Reading substitutions in an antibody Fv against a plant RNase E/G domain

The target, an RNA-binding protein AU-1/Ribonuclease E/G domain-containing protein from seed plants (possibly just one domain of it), is: MFGQGTSQEKAILDVNLEAAKQIARELRLRDIGGIIVVDFIDMTDDSNKRLIYEEMKKAVEKDRSTVGVSELSKLGLMEITRKRVMCY

The starting Fv, heavy chain (HC) and light chain (LC), is: VH: EVQLVESGGDLVKPGGSLKLSCAASGFDVRKVWMSWVRQTPDKRLEWVATISSIDGDTYYPDTVKGRFTISRDNAKNTLYLQMSSLKSEDTAMYYCTRTKKGFGFSSLIFWYWGQGTSVTVSS VL: NIMMTQSPSSLAVSAGEKVTMNCKSSQSLLDSKNGKNSLAWYQQKPGQSPKLLIYWALLRKSGVPDRFTGSGSGTDFTLTISSVQTEDLAVYYCHQSLSPSSNTFGGGTKLEIK

The two are predicted to dock like this:
């Protein structure tokens, strides 16, 4: 037996944080441009939503391109804008 | 608040056509993945179509590919399923879903479901 | 395509009892990119549309009581209800989604309350 509610909330946070890292890496590696909408797993804690936003901002700092990142909407949507480096 | 309301279900003859609608509220249909899932009279569930966020890529099982088309009208915030060459095995309750694409870029999760609209294909 | 087999097809228990139902896939559902199993559980109460309970085999959707527990990995998965309530009368479906083009539901397990 374990504290399912607290344990699951952390598990969702960890999954969303890892997704942010993977998405930032994929955007860079595949040189993805335009508007990208990320549909994170829903979270109820606003501090955790902020952690995901900060993680994405940190993760895209490595990108050679200009990357814009929105805060999460109430429904867990984040909008990312990226200019392709090699789209010419 | 997410709401999904399907409509357009009807009784049609084999070979006929029908267009289903799913009016969405509480989110922009362009910005999320959406799917159609049907439930046959024997209560089995079958995925029938998915449309991706933004780019609008579409996915279908072989059972309906070439006969069904998923689409959306972003201005009306509405998802559609155009069905043609209907067969008796297409008889089902058709559900609209707001779908999450799972982490790691591969899997779908049918996160919210509408109330369904009934389609009967009978001679 | 991936076959999904649920067992039992139906069962009846008294309120308060523990219930276990199984879902088996014809191939592994482990997503190599994220290390998660691409399996979900849905509940459909009489006269209602399906509702998501469990995703990635293990995680409960917000609002799902903690008496519902998903477990398993690879090809074998289990939904457990630790203390069945009368409102848990429903059909339970598992669903695999290895890719956007590969989605299969099990045949369902009907849970009745004596």
């Amino acid at each position: 037996m374990f504290g399912q509610g607290t344990s699951q909330e952390k598990a969702i946070l960890d999954v969303n944080l890892e997704a942010a890292k993977q998405i930032a890496r994929e955007l860079r590696l595949r040189d993805i441009g335009g508007i990208i909408v990320v549909d994170f797993i829903d979270m109820t804690d606003d501090s955790n939503k902020r952690l995901i936003y900060e993680e994405m901002k940190k993760a895209v700092e490595k990108d050679r391109s200009t990357v814009g990142v929105s805060e999460l909407s109430k429904l867990g949507l984040m909008e990312i804008t990226r200019k392709r480096v090699m789209c010419y | 608040e997410v709401q999904l309301v399907e409509s357009g279900g009807d009784l049609v003859k084999p070979g006929g056509s029908l267009k289903l609608s799913c009016a969405a509220s509480g989110f922009d249909v362009r910005k999320v993945w959406m799917s159609w899932v049907r439930q046959t009279p024997d209560k089995r569930l079958e995925w029938v179509a998915t449309i991706s966020s933004i780019d609008g890529d579409t996915y279908y099982p072989d059972t309906v590919k070439g006969r069904f088309t998923i689409s959306r009208d972003n201005a009306k915030n509405t998802l559609y399923l155009q069905m043609s060459s209907l067969k008796s095995e297409d008889t089902a309750m058709y559900y609209c879903t707001r779908t999450k694409k799972g982490f790691g870029f591969s899997s779908l999760i049918f996160w919210y479901w509408g109330q369904g609209t009934s389609v009967t294909v009978s001679s | 395509n991936i076959m999904m087999t649920q067992s039992p097809s139906s069962l009846a228990v008294s309120a308060g009892e523990k219930v276990t139902m199984n879902c088996k896939s014809s191939q592994s559902l482990l997503d190599s990119k994220n290390g998660k199993n691409s399996l979900a559980w849905y509940q459909q109460k009489p006269g209602q549309s399906p509702k998501l309970l469990i995703y990635w085999a293990l995680l409960r959707k917000s609002g799902v009581p903690d008496r519902f527990t998903g477990s398993g990995s690879g090809t074998d998965f289990t939904l457990t209800i630790s203390s069945v309530q009368t409102e848990d009368l429903a059909v339970y479906y598992c669903h695999q989604s290895l890719s956007p083009s590969s989605n299969t539901f099990g045949g369902g397990t009907k849970l009745e309350i004596k």

Numbering runs sequentially along each chain, and residues without HC or LC belong to the target. Every structure and outcome here is computed, with no experiment behind it.

The site has a helical side, including Gln8, Val15 and Ala19, beside strands carrying Val37, Asp39, Leu77 and Glu79 and a loop running from Phe40 to Asp42. At the start, HC Lys31 pairs with Glu79, HC Arg98 and HC Lys100 pair with Asp39, and aromatic residues from both chains cover Val15 and Ile41. Each trial is compared with the template, meaning the best design so far.

In the first trial, the predicted effect of HC D28T and HC I54L on binding is neutral. Neither side chain at HC 28, in CDR-H1, holds a contact. In CDR-H2, HC Ile54 rests against Val37, whereas leucine only grazes Val37 and Ile35. This spot seems tolerant of a change in aliphatic shape.

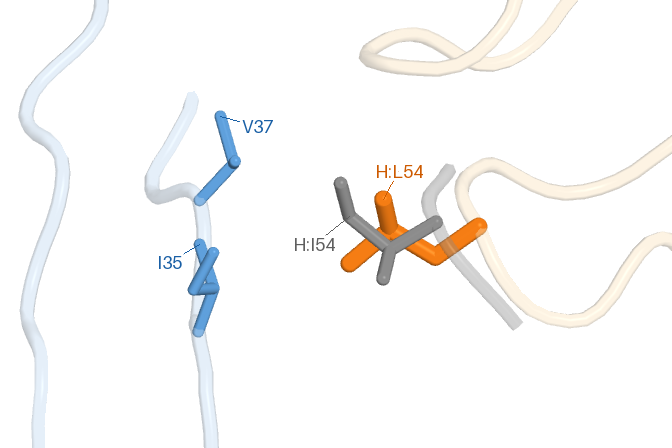
HC I54L beside Ile35 and Val37, with the old side chain gray, the new one orange and target residues blue. The close-ups each come from a single predicted structure, whose polar contacts are dashed; the text goes by what most predictions agree on, which may be fewer bonds.

HC R98M, HC F103Y and LC L59T together are predicted to weaken binding severely. No reliable complex emerges, so we can only reason from the old contacts. In CDR-H3, methionine cannot replace the salt bridge from HC Arg98 to Asp39, and tyrosine adds a hydroxyl to a ring lying on nonpolar Val15 and Ala19. In CDR-L2, threonine shortens the side chain that meets Gln8. Any of these could contribute.

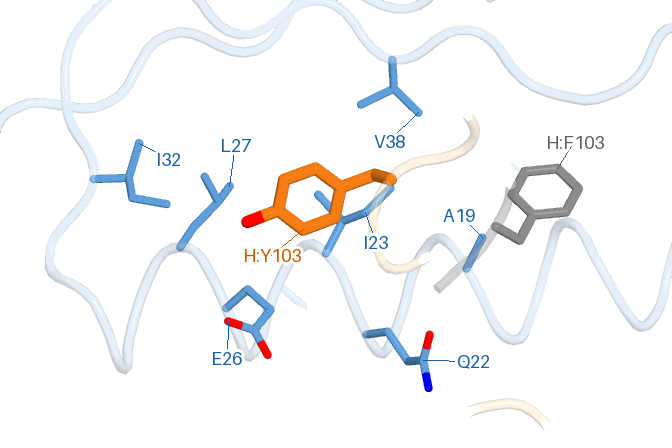
HC F103Y laid onto the template's pose, near Ala19, Gln22, Ile23 and Glu26.

With HC F27Y, LC L59I and LC S62D, we likely have a poorer binder than the template. Locally things look fine: HC Tyr27 in CDR-H1 sits more firmly on Leu75, LC Ile59 reaches Ile12 as well as Gln8, and LC Asp62 in CDR-L2 meets Thr44. Elsewhere, HC Phe105 gains Val15 while HC Trp111 lets go of Ile41. The contacts do not clearly explain the decline.

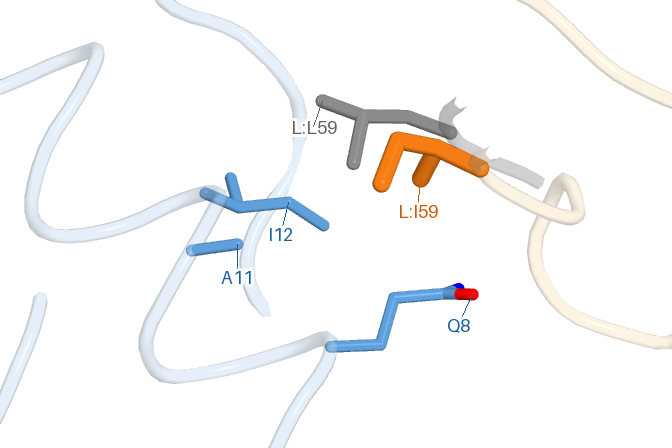
LC L59I with Gln8, Ala11 and Ile12.

Next come HC S53F, HC F103W and HC F105D, and predicted binding deteriorates sharply. The variant has no dependable placement on the target. HC Ser53 in CDR-H2 only brushes Val37, and HC Phe105 in CDR-H3 has no lasting contact. Extra bulk at HC 53 or HC 103 might crowd the interface, or aspartate might suit this acidic, partly greasy surface poorly.

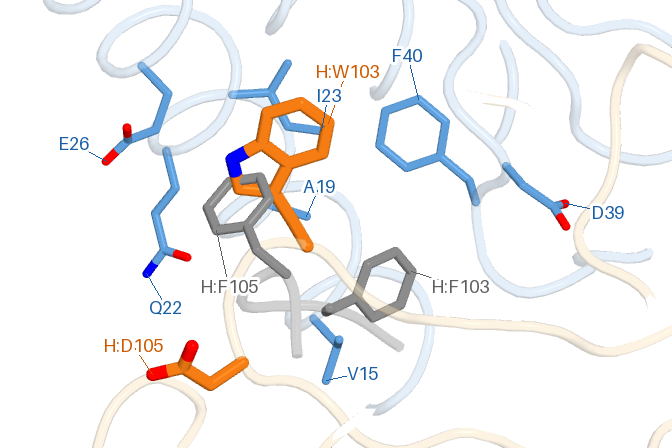
HC F103W and HC F105D, with Val15, Ala19, Ile23, Glu26 and Asp39 among the residues shown.

It seems from the prediction that HC V32A with HC D57S is strongly unfavorable to binding. Again the complex is too uncertain to read. HC Val32 in CDR-H1 leans on Leu77, while HC Asp57 in CDR-H2 has no regular partner. Trimming the hydrophobic contact is the natural suspect, although the trial does not isolate it.

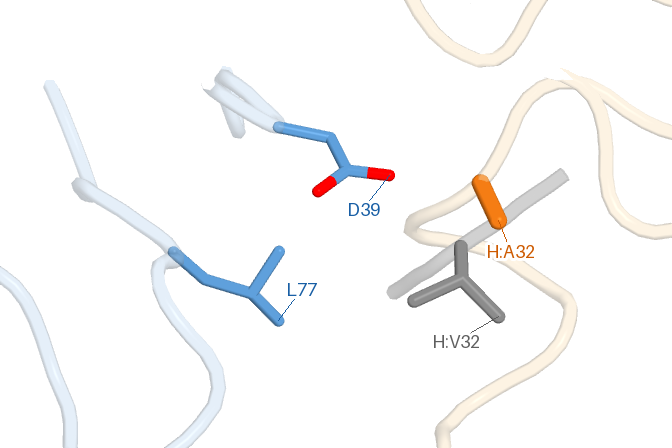
HC V32A near Asp39 and Leu77.

If we introduce HC G102M and LC L58F, we can expect tighter binding. Glycine at HC 102 in CDR-H3 makes no lasting contact, but methionine reaches Val15, Asn16, Phe40 and Ile41. A flexible, nonpolar side chain suits this space between helix and loop, and it probably matters more than LC Phe58 in CDR-L2, which only skims Gln8.

HC Phe105 also picks up Val15, and HC Phe103 now lies along Gln22, Ile23 and Glu26. The gain comes even though HC Lys100 loses a salt bridge to Asp42 and HC Trp111 leaves Ile41 and Asp42. Both substitutions enter the template.

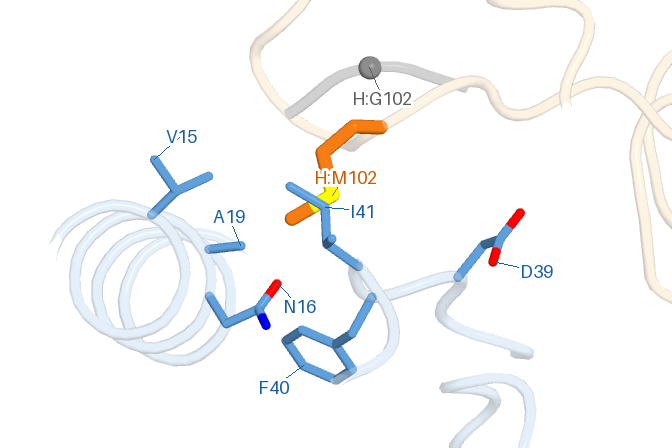
HC G102M among Val15, Asn16, Ala19, Asp39, Phe40 and Ile41.

The computed effect of HC G26K, HC I54V and HC F103P on binding is neutral. HC 26 in CDR-H1 stays at the fringe of Leu75, and valine at HC 54 keeps Val37. Proline at HC 103 retains Ile23 and trades Gln22 and Glu26 for Val38, while HC Met102 slips off Asn16. A compact nonpolar ring can apparently stand in for the aromatic one.

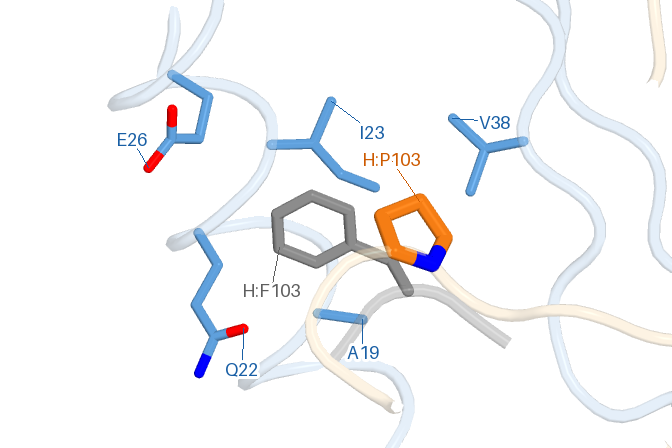
HC F103P with Ala19, Gln22, Ile23, Glu26 and Val38.

HC I54L with HC F103P is predicted to leave binding about the same. Proline again settles against Ile23 and Val38, and leucine now meets Ile36 and Val37. HC Lys100 regains Asp42, and HC Met102 loses Asn16. This supports the idea that both positions accept more than one hydrophobic shape, and the template stays as it is.

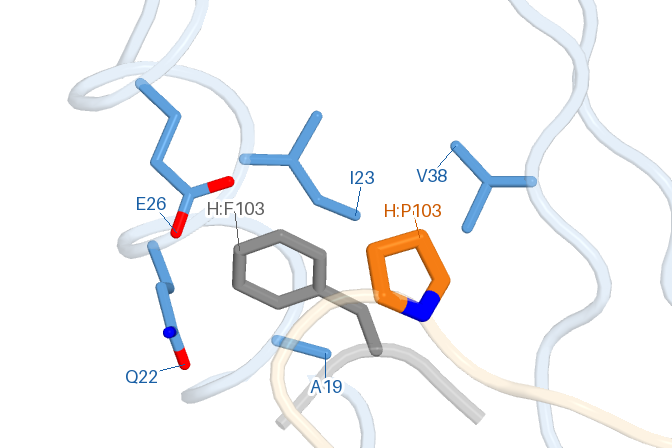
HC F103P in this variant, near Ala19, Gln22, Ile23, Glu26 and Val38.

Putting in HC G104N and LC K36Y likely gives a better binder than the template. Neither original residue engages the target consistently. Now HC Asn104 in CDR-H3 hydrogen bonds to Gln22, a natural pairing of amides, and LC Tyr36 in CDR-L1 lays its ring against Val15. Either could account for the gain, and both are carried forward.

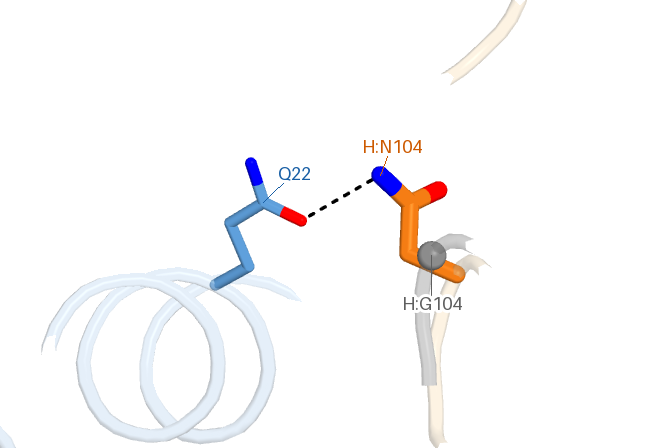
HC G104N beside Gln22.

For HC R98A with LC F58S, predicted binding deteriorates relative to the template. Alanine gives up the salt bridge to Asp39, whereas serine at LC 58 skims Gln8 much as phenylalanine does. The surroundings shift too: contacts form with Leu75 and HC Trp111 returns to Ile41, but HC Val32 leaves Leu77, HC Lys100 leaves Ile41 and LC Leu59 leaves Ile12. The missing charge pair is the likeliest cause.

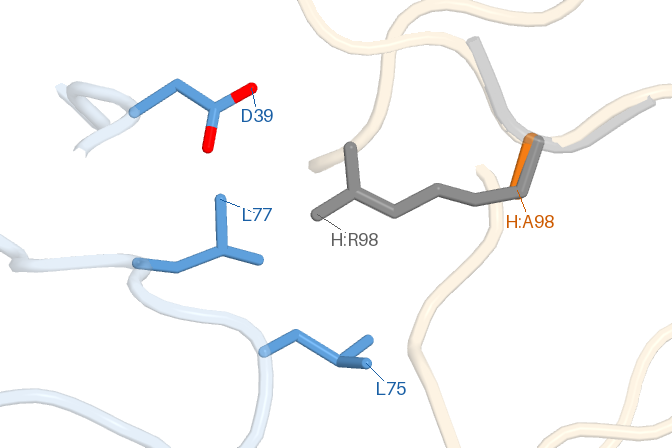
HC R98A near Asp39, Leu75 and Leu77.

HC F27L, HC K31W and HC K100W, placed in the template, appear strongly unfavorable to predicted binding. No trustworthy arrangement results. HC Phe27 is only marginally on Leu75, but the lysines do more. HC Lys31 in CDR-H1 pairs with Glu79 and lies on Val37, while HC Lys100 in CDR-H3 pairs with Asp39, hydrogen bonds to the Phe40 backbone and touches Ile41. Tryptophan is bulky and uncharged, so it plausibly serves neither site.

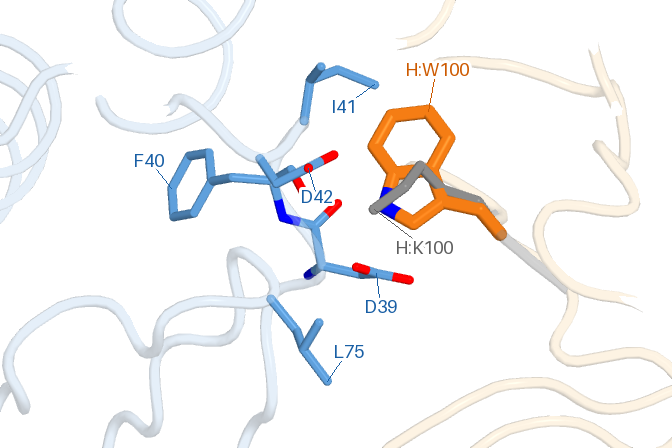
HC K100W laid onto the template's pose, with Asp39, Phe40, Ile41, Asp42 and Leu75.

If we introduce LC W56G and LC R60N, both in CDR-L2, the prediction is much looser binding. LC Trp56 covers Val15 and Ile41, and glycine leaves them without that cover. Asparagine at LC 60 preserves the backbone hydrogen bond to Gln8 and adds side-chain contact, which points suspicion at the lost tryptophan. HC Met102 also comes away from Val15, Asn16 and Phe40, suggesting that the indole helps support it. New polar contacts with Asp42 and Gln8 do not compensate.

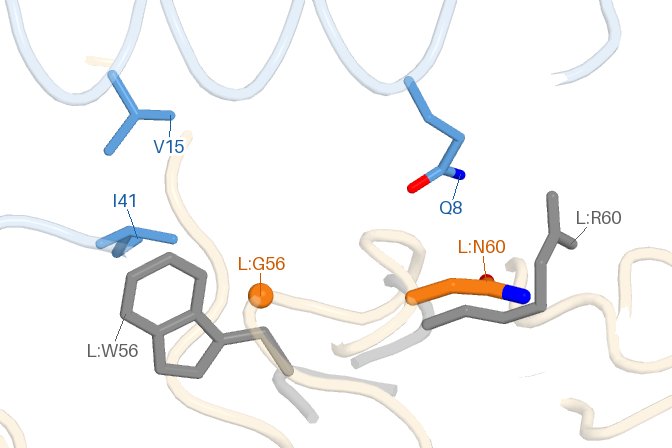
LC R60N and LC W56G with Gln8, Val15 and Ile41.

The modelled effect of HC K100E and LC W56M on binding is severely detrimental, and no credible complex is found. Glutamate would put a negative charge where lysine pairs with Asp39, with Asp42 nearby. Methionine stays hydrophobic but lacks the broad face that tryptophan offers Val15 and Ile41. Their separate costs are unknown.

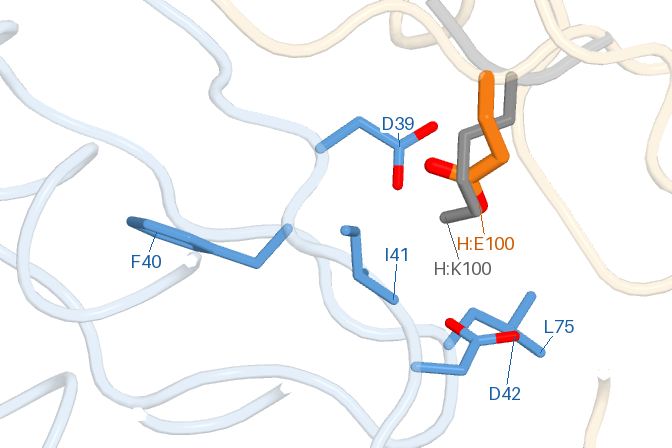
HC K100E near Asp39, Phe40, Ile41, Asp42 and Leu75.

HC N104F with LC L59D is predicted to weaken binding greatly. The pose becomes uncertain, leaving only the old contacts as a guide. Phenylalanine cannot make the asparagine's hydrogen bond to Gln22, and aspartate puts a charge where LC Leu59 rests on Gln8 and Ile12. Either mismatch could be responsible.

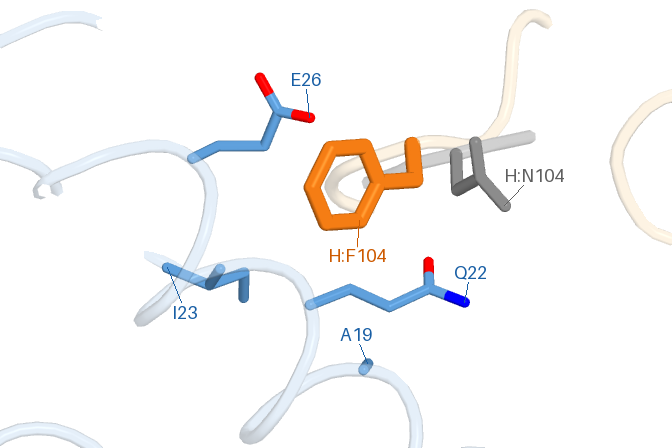
HC N104F with Ala19, Gln22, Ile23 and Glu26.

With HC K31I and HC K100Y, we likely have a far poorer binder than the template. Yet the interface looks busy. HC Ile31 meets Val37 and Leu77, and HC Tyr100 lies along Asp39, Phe40 and Ile41, hydrogen bonding to their backbone. HC Trp111 returns to the loop, while HC Met102 trades Asn16 for Ala19 and HC Phe103 loses Gln22. However, the lysine salt bridges to Glu79 and Asp39 are gone, and I infer that added packing cannot replace that charge complementarity.

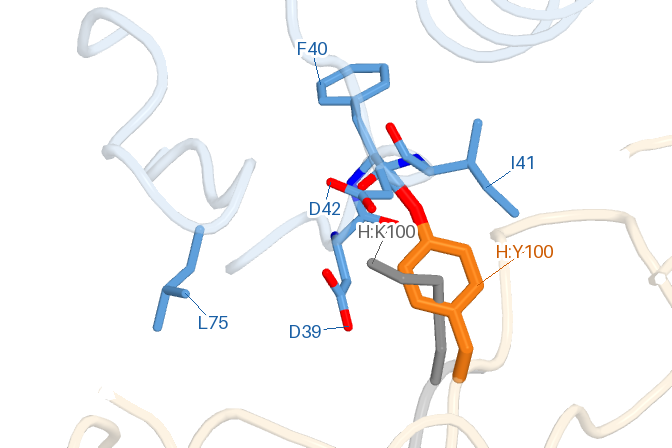
HC K100Y with Asp39, Phe40, Ile41, Asp42 and Leu75.

For HC S53P, HC S106F and LC A57N, predicted binding improves on the template. HC 53 and LC 57 (in CDR-L2) have no lasting contact before or after, though they could influence loop shape. In CDR-H3, phenylalanine at HC 106 reaches Ala19, which serine does not, and such a small target side chain leaves room for a ring.

HC Met102 now lies against Asp39 and forms a backbone-to-backbone hydrogen bond with it, and HC Phe103 extends to Leu27. HC Val2, HC Lys31 and HC Lys100 lose their packing with Leu75, Val37 and Ile41, respectively. A better-seated CDR-H3 is a plausible explanation, with the credit unresolved. All three substitutions are kept.

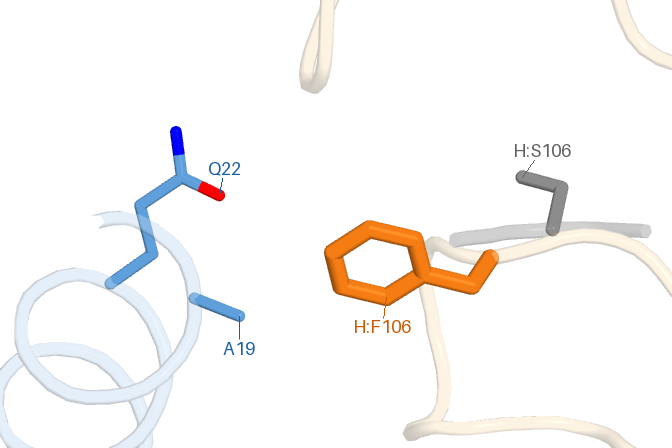
HC S106F near Ala19 and Gln22, with the old binder laid onto the new pose.

That variant is the best overall, with a confidently modelled interface and far better predicted binding than the start. It carries HC S53P, G102M, G104N and S106F, plus LC K36Y, A57N and L58F.

Its sequence is: VH: EVQLVESGGDLVKPGGSLKLSCAASGFDVRKVWMSWVRQTPDKRLEWVATISPIDGDTYYPDTVKGRFTISRDNAKNTLYLQMSSLKSEDTAMYYCTRTKKMFNFFSLIFWYWGQGTSVTVSS VL: NIMMTQSPSSLAVSAGEKVTMNCKSSQSLLDSKNGYNSLAWYQQKPGQSPKLLIYWNFLRKSGVPDRFTGSGSGTDFTLTISSVQTEDLAVYYCHQSLSPSSNTFGGGTKLEIK

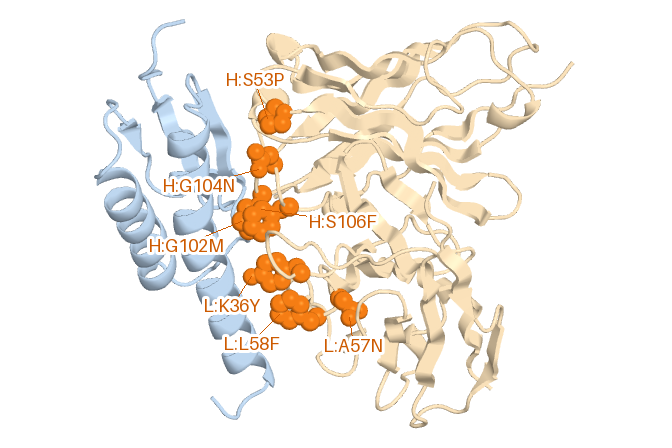
The final complex, with the target pale blue, the binder pale orange and side chains that differ from the start as orange spheres.

For this target, the predictions favor positive charge facing the acidic strands: HC Arg98 and HC Lys100 at Asp39, and HC Lys31 at Glu79. Beside these, they favor nonpolar cover, with HC Met102 between Ala19, Phe40 and Ile41, LC Trp56 over Val15 and Ile41, and LC Tyr36 and LC Tyr55 flanking that patch. HC Phe103, HC Phe105 and HC Phe106 line the helix from Ala19 to Leu27, while HC Val32 covers Leu77, and LC Leu59 and LC Arg60 hold Gln8.

There is latitude at HC 54, where isoleucine, leucine and valine fare similarly, and at HC 103, where proline is tolerated. HC Asn104 stays, although its bond to Gln22 is not evident in the final model. The predictions argue against removing or reversing the basic charges, shrinking LC Trp56 or HC Val32, and putting acidic residues against hydrophobic patches. Since every trial combines substitutions, each of these position-level lessons remains an inference.